User: What chemical problem does this site on an alphaproteobacterial GntR family transcriptional regulator pose for a nanobody?

Reply: Its helices mix nonpolar side chains with arginines, so a binder must cover greasy surface without stranding charges. All structures and binding effects here are model predictions, and experiments might disagree.

User: Here is the target: MARKQDPNGEKTRPDEISQRIMADINAGVLRRGEWLKQIDLERRYDCTRIKVRDALAYLHSKRLVEHIPNRGYRVPEPDAVRESEIGEVRALLEAHAAADVIDQATDGDVARLRELAEAFREAAFNGTSFSQIEANYAFHAVLYGFCRNAVLRELMLDMRQQGPAAPVGQWQTLAQLQRATQDHFDIVDAIEQRDLNLLRRRIMAHIAGERRQEEKTDDA

And the starting nanobody, numbered sequentially along its chain: QVQLVESGGGLVQPGGSLRLSCAASGSISKFQVLGWYRQAPGEQRESVASMFLLGIIDYADSVKGRFTISRDNAKNTVALQMNSLKPEDTAVYYCHAARFIDGDELEYWGQGTQVTVSS

The two are predicted to dock like this:
Amino acid sequence: MARKQDPNGEKTRPDEISQRIMADINAGVLRRGEWLKQIDLERRYDCTRIKVRDALAYLHSKRLVEHIPNRGYRVPEPDAVRESEIGEVRALLEAHAAADVIDQATDGDVARLRELAEAFREAAFNGTSFSQIEANYAFHAVLYGFCRNAVLRELMLDMRQQGPAAPVGQWQTLAQLQRATQDHFDIVDAIEQRDLNLLRRRIMAHIAGERRQEEKTDDA
Amino acid sequence: QVQLVESGGGLVQPGGSLRLSCAASGSISKFQVLGWYRQAPGEQRESVASMFLLGIIDYADSVKGRFTISRDNAKNTVALQMNSLKPEDTAVYYCHAARFIDGDELEYWGQGTQVTVSS
Repeated sequence: MARKQDPNGEKTRPDEISQRIMADINAGVLRRGEWLKQIDLERRYDCTRIKVRDALAYLHSKRLVEHIPNRGYRVPEPDAVRESEIGEVRALLEAHAAADVIDQATDGDVARLRELAEAFREAAFNGTSFSQIEANYAFHAVLYGFCRNAVLRELMLDMRQQGPAAPVGQWQTLAQLQRATQDHFDIVDAIEQRDLNLLRRRIMAHIAGERRQEEKTDDA
Repeated sequence: QVQLVESGGGLVQPGGSLRLSCAASGSISKFQVLGWYRQAPGEQRESVASMFLLGIIDYADSVKGRFTISRDNAKNTVALQMNSLKPEDTAVYYCHAARFIDGDELEYWGQGTQVTVSS
């Protein structure tokens, strides 16, 4: 169980073109919803058709761009309703699984989770979108690994792969990355305290922060 | 600005029962967490019973099988039925509610109601 590798993580480092495309997306030069036409990218980056094709396929495998069959690739446009609905399902599943985390995690596991939270902090402030994805996945994969029900564990992992990757969604600002960083530490702290009620609340807060509501119409 | 007000506390003999009620000044349907905590003198506040989304309910090990949490959305109340009370259940009991906005947990607490179990 503890030896399972990141199912989405390949050890292949992103090539130069993938990094340039992602930088342009982050800078807003390539806008949300924009189609990423092969010819335009070849011209923009002065590179071959094969290099653009491979870069787009790589970014798609990381859910950083969308592929529409027979239409091509585009910069994802977040679907707030679908993301909210995914979050509701995740909250149910992960809050339920929290009991196994409390029951199964050792003090050594807590220390490992804290190291993974530190790795995410480093990626958030000094890394790339790619390292952020890897570090976040590593933290949550270990966390889900405590779930005794293998089908539930698989479902939780699948639900995290719905929709665009966080760097093109909920981690577009430093404040959003700071919040995600703090959420990981809050979760580890709850596990260290063996406080199931607190752990569930920290997980729910984390999921709510990932979906970030754009409207301020909620009443207290 | 939801206010929570507890009632139903009091003095009871060991083995007895009490029902605590928590009235909210507004709708409780928007809270993702509703629950009861307690604090005995010199101790930290501890969770007694919590109700999460879609029927997830937790009880502290010390009260499982004896306490039951419930809610009434129409009346905006949360209740704690306490049976087979023991002297160690003596504490101030607090109603708790939480909702999550932009990743922040907003918590609401009542002022507390005293429960005393004395032989």

How do they meet?

Reply: The binder's CDR2 covers target L92, R200 and M204, while CDR3 lies across target R201 and A205 and offers carboxylates to R179, R201 and R202. Each step makes substitutions in the incumbent, the best binder so far.

User: What do I56F in CDR2 and F100W in CDR3 do?

Reply: Predicted affinity falls. Binder I56 nestles against target L92, A95, H96 and R200, and F100 against R201, M204 and A205. Larger rings may crowd these spots, but the variant has no reliable pose to check.

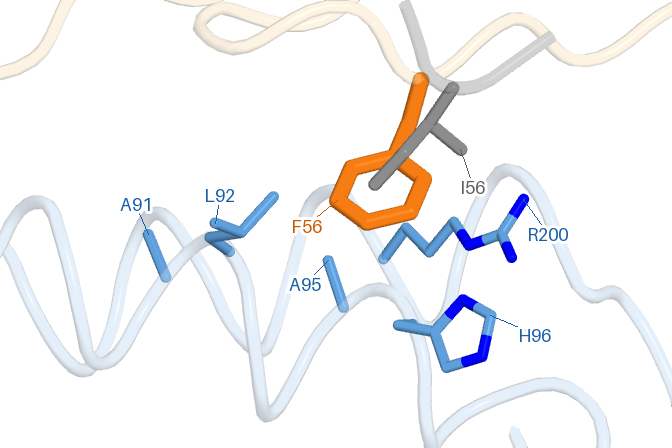
I56F beside target L92, A95, H96 and R200, with the old side chain gray, the new orange and target residues blue. Here and below, any dashes link polar atoms that lie close in one sampled model; only those that persist from model to model count as bonds in the text.

User: And F52W in CDR2 with D102F in CDR3?

Reply: The pair underperforms in silico. Binder F52 rests on target N197, R200 and M204, and D102 has a backbone hydrogen bond with R179. The new arrangement is uncertain, and neither substitution can be singled out.

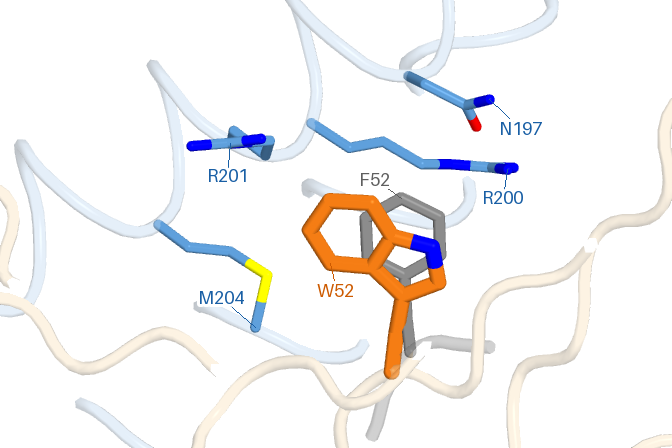
F52W near target N197, R200, R201 and M204.

User: What about S50T in CDR2 and Y108A in CDR3?

Reply: They are predicted to destabilize the complex. Binder S50 hydrogen-bonds to target N197, while Y108 has no lasting contact. Branching might disturb that bond, though no dependable pose shows this.

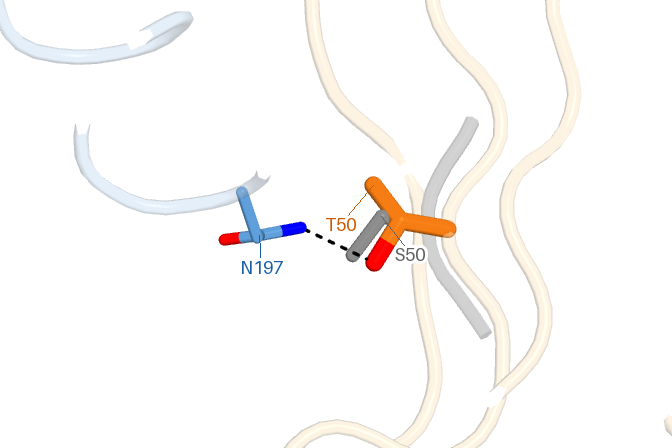
S50T beside target N197.

User: Suppose V33E in CDR1 joins S50G and CDR3's E107F?

Reply: This variant is predicted to bind more weakly, and its placement is unresolved. It gives up the serine's bond to target N197 and the E107 salt bridge to target R201. A glutamate replacing V33, which leans on that arginine, apparently fails to compensate.

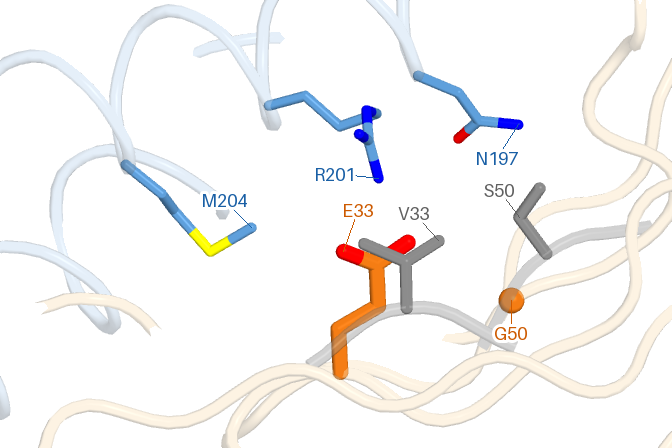
V33E and S50G near target N197, R201 and M204.

User: How do S50K and D102E fare?

Reply: Predicted affinity falls, with no trustworthy pose. Glutamate keeps the charge at binder 102, but lysine replaces a small partner of target N197 with a long cation near arginines, which may be unfavorable.

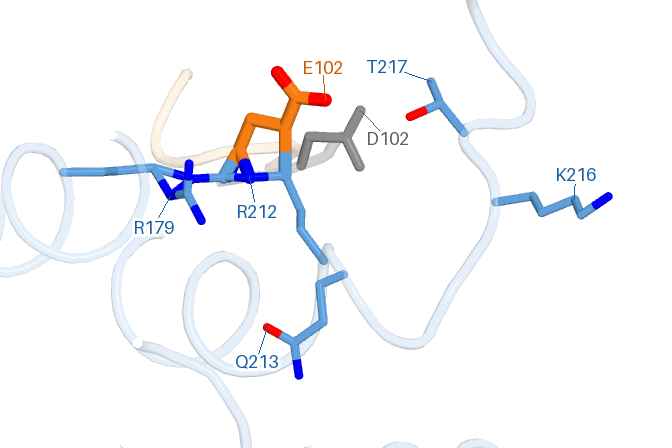
D102E near target R179, R212, Q213 and K216.

User: And D102G with G103E?

Reply: This underperforms in silico. Binder G103 skims target R179, A205, A208 and G209, and D102 bonds to R179 through its backbone. Moving the acid along may strain the loop, although the new geometry is unclear.

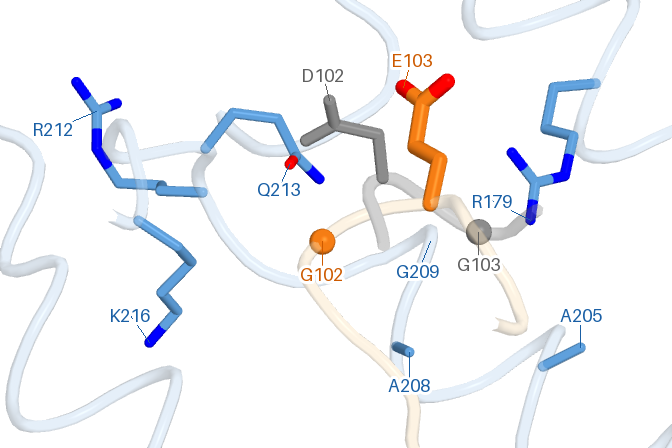
D102G and G103E near target R179, A205, A208 and G209.

User: What happens with L54G and I56L in CDR2?

Reply: Predicted affinity rises, making this the incumbent. Binder L56 keeps target A95, H96 and R200 but leaves L92, which G54 only grazes. Binder Q32 also loses target M204, and D58 its salt bridge to R200. These losses don't explain the gain.

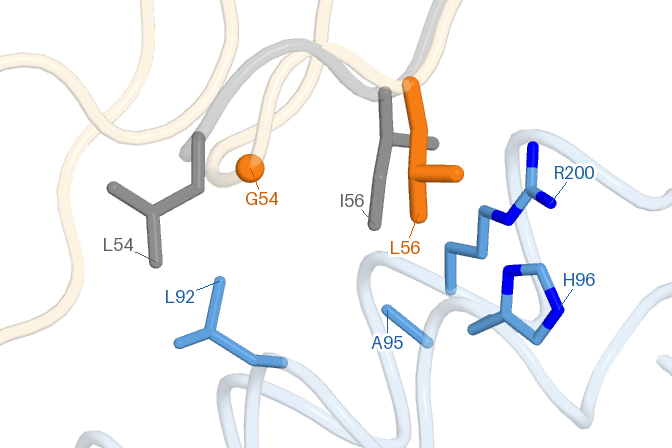
I56L and L54G beside target L92, A95, H96 and R200.

User: From there, L56E with CDR3's E105A?

Reply: The variant is predicted to bind far more weakly and cannot be placed reliably. A charge replaces the leucine beside target A95, and alanine erases salt bridges to target R201 and R202. Either could be costly.

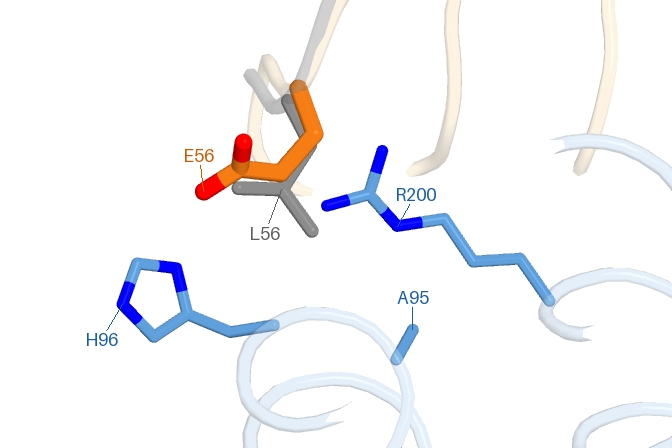
L56E near target A95, H96 and R200.

User: What about L53M in CDR2 with E107Y?

Reply: They are predicted to destabilize the complex. Methionine keeps the leucine's contacts with target A91, L92 and M204, but tyrosine forfeits the R201 salt bridge. Binder framework residue Y37 loses its hydrogen bond to target N197, and new ones from binder D58 and H96 seem not to compensate.

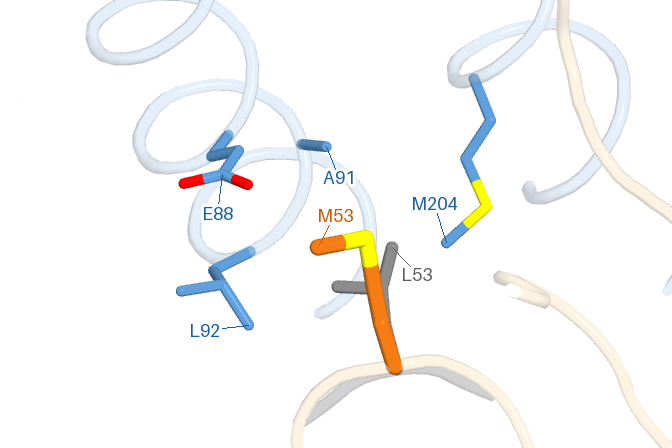
L53M beside target E88, A91, L92 and M204.

User: And F52W, L56I and F100L together?

Reply: Predicted affinity falls steeply, and no convincing pose emerges. Three hydrophobic contacts change shape at once, including both rings on target M204, so the cause is unclear.

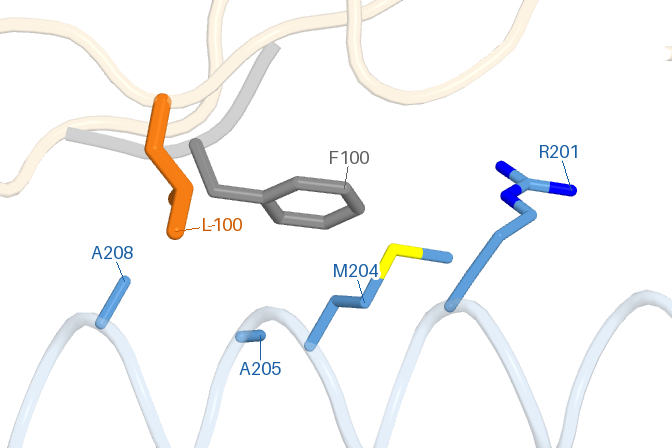
F100L laid onto the earlier design's pose, near target R201, M204, A205 and A208.

User: How about L53P with D102G?

Reply: This outperforms in silico and becomes the incumbent. Binder P53 keeps only target M204, and G102 loses the backbone bond to R179, but binder Q32 regains target M204 and I101 reaches K216. Proline may stiffen CDR2 while glycine lets CDR3 settle.

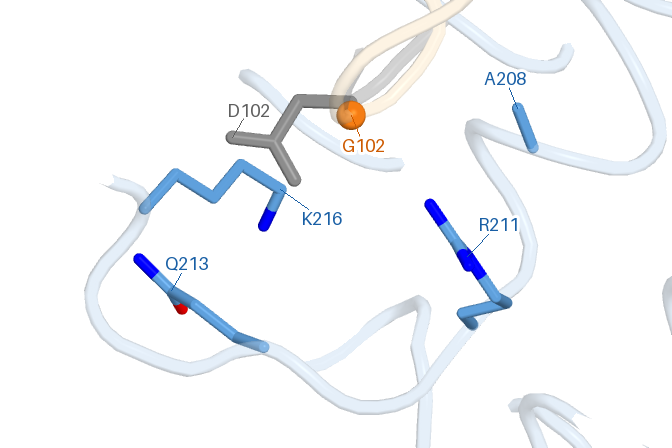
D102G near target A208, R211, Q213 and K216.

User: What do S50R and L56I do?

Reply: They are predicted to destabilize the complex severely, leaving its geometry undetermined. Arginine replaces the serine bonded to target N197, perhaps repelling nearby arginines, while isoleucine alters the fit against target A95 and H96.

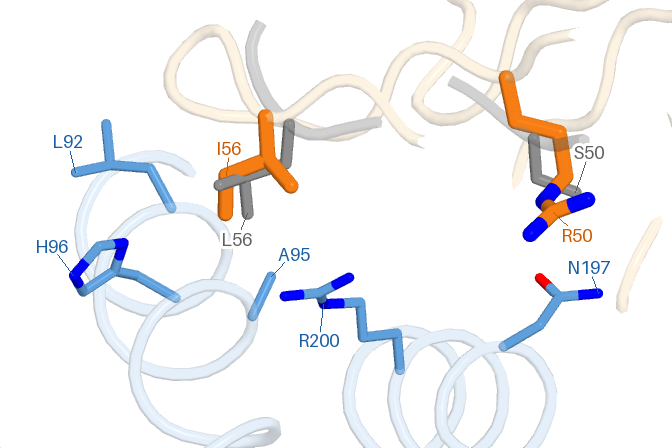
L56I and S50R near target A95, H96, N197 and R200.

User: And H96Q, G102K and G103M, all in the binder's CDR3?

Reply: Predicted affinity falls sharply. Binder Q96 hydrogen-bonds to target R201 and M103 meets Q176 and R179, but K102 finds no stable partner. The binder shifts, losing its I101 contact with target K216 and its salt bridges from E105 to R202 and E107 to R201. Those losses probably outweigh the gains.

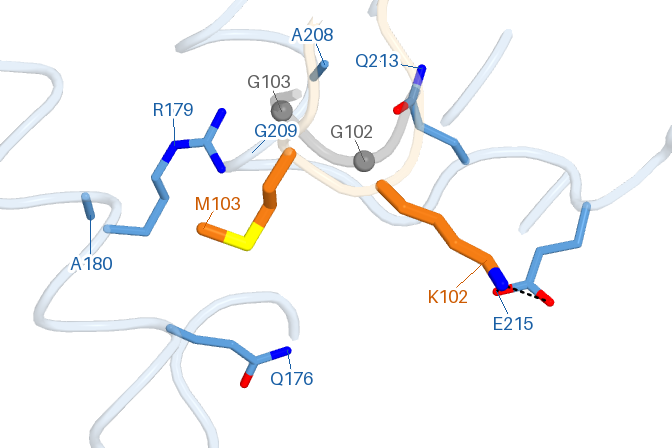
G102K and G103M near target Q176, R179, A208 and G209.

User: What about D58Y in CDR2, with H96E and G103V?

Reply: Predicted affinity is about level, so the incumbent stays. Three faint contacts firm up: binder Y58 lies against target L196 and N197, E96 pairs with R201, and V103 engages R179. Binder G102 also bonds to target G209. Losing the binder's Y37 bond to target R201, I101 contact with K216 and D104 bridge to R179 may cancel this.

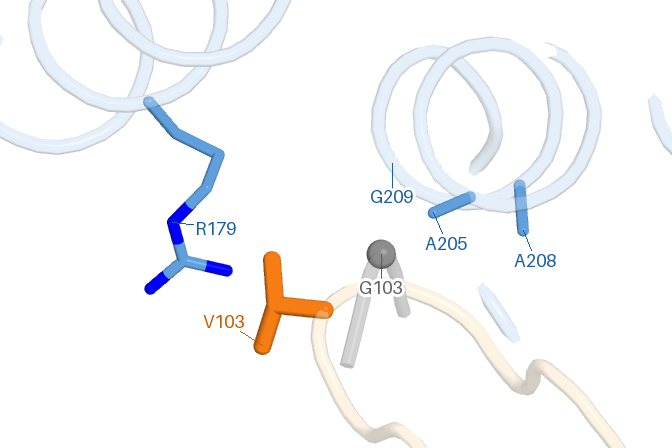
G103V beside target R179, A205, A208 and G209.

User: And P53D, G103D and E105D?

Reply: The trio is predicted to bind more weakly. Binder D103 and D105 both pair with target R179, but D104 loses that bridge, and position 105 abandons R201 and R202. Binder 53 and Q32 also leave target M204, whose nonpolar side chain probably suits aspartate poorly.

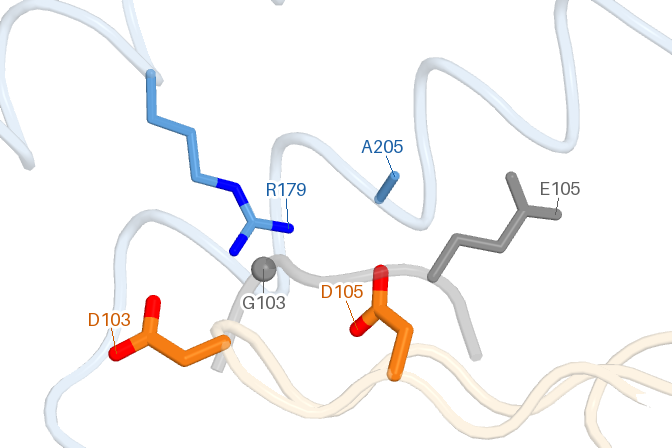
G103D and E105D near target R179 and A205, with the old binder laid onto the new pose.

User: How do F52L, G103F and E107L fare?

Reply: They underperform badly in silico, with no credible pose. The binder loses a ring spanning target N197, R200, R201 and M204, plus a salt bridge to R201, while phenylalanine may crowd the glycine's spot.

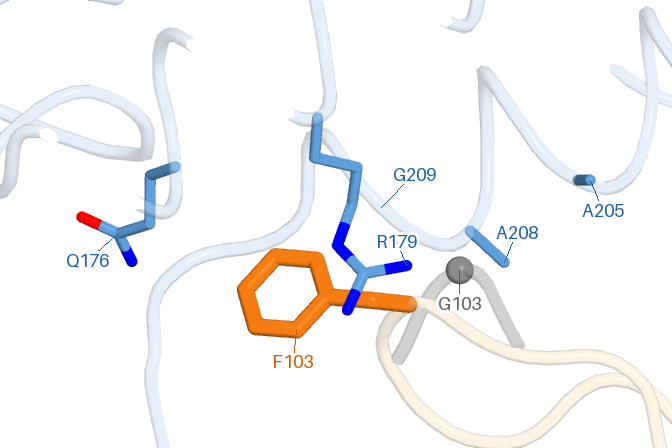
G103F laid onto the earlier design's pose, near target R179, A205, A208 and G209.

User: What about S50L, F52W and CDR3's R99K?

Reply: Predicted affinity rises, giving a new incumbent. Binder W52 covers the same target residues as phenylalanine, L50 loses the bond to target N197, and K99 pairs with target D218, where arginine had no steady partner. Binder P53 gains target L92, D58 bridges to R200 and binder H96 bonds to R201, though E107 loses its bridge. F52W appeared in two losing variants, so its context seems to matter.

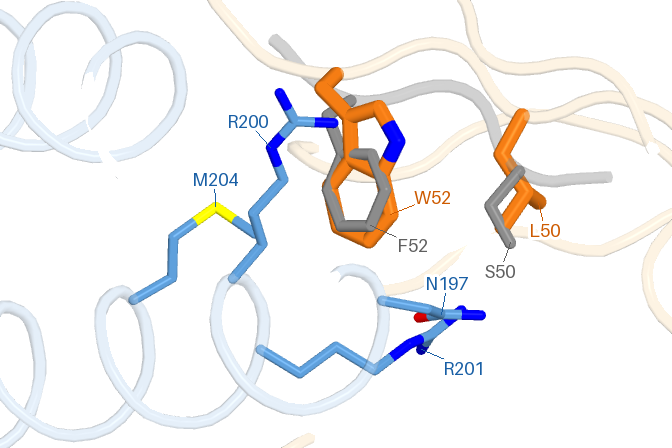
F52W and S50L beside target N197, R200, R201 and M204.

User: Which design is best overall?

Reply: This one, carrying S50L, F52W, L53P, L54G, I56L, R99K and D102G. It far outperforms the start in silico, with a confidently predicted interface: QVQLVESGGGLVQPGGSLRLSCAASGSISKFQVLGWYRQAPGEQRESVALMWPGGLIDYADSVKGRFTISRDNAKNTVALQMNSLKPEDTAVYYCHAAKFIGGDELEYWGQGTQVTVSS

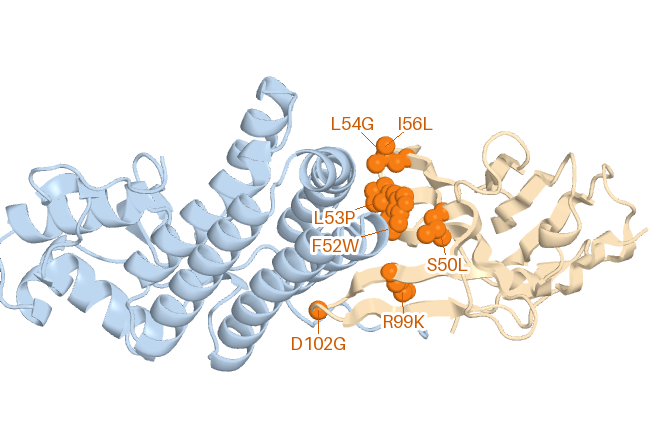
The final complex, target pale blue and binder pale orange, with side chains that differ from the start as orange spheres.

User: So what does this target want?

Reply: The predictions favor aromatic rings at binder 52 and 100 around target M204 and R201, with nonpolar proline at 53 and leucine at 56 alongside. They favor acids at binder 58, 104 and 105 facing target R200, K216 and R201, lysine at 99 facing target D218, and glycines at 54, 102 and 103, though valine at 103 appears tolerable.

They disfavor variants with a cation at binder 50, an acid at 53 or 56, a replacement for F100 or E105, or long or bulky side chains at 102 and 103. Substitutions always came in groups, so each preference is an inference, and added contacts alone do not ensure tighter predicted binding.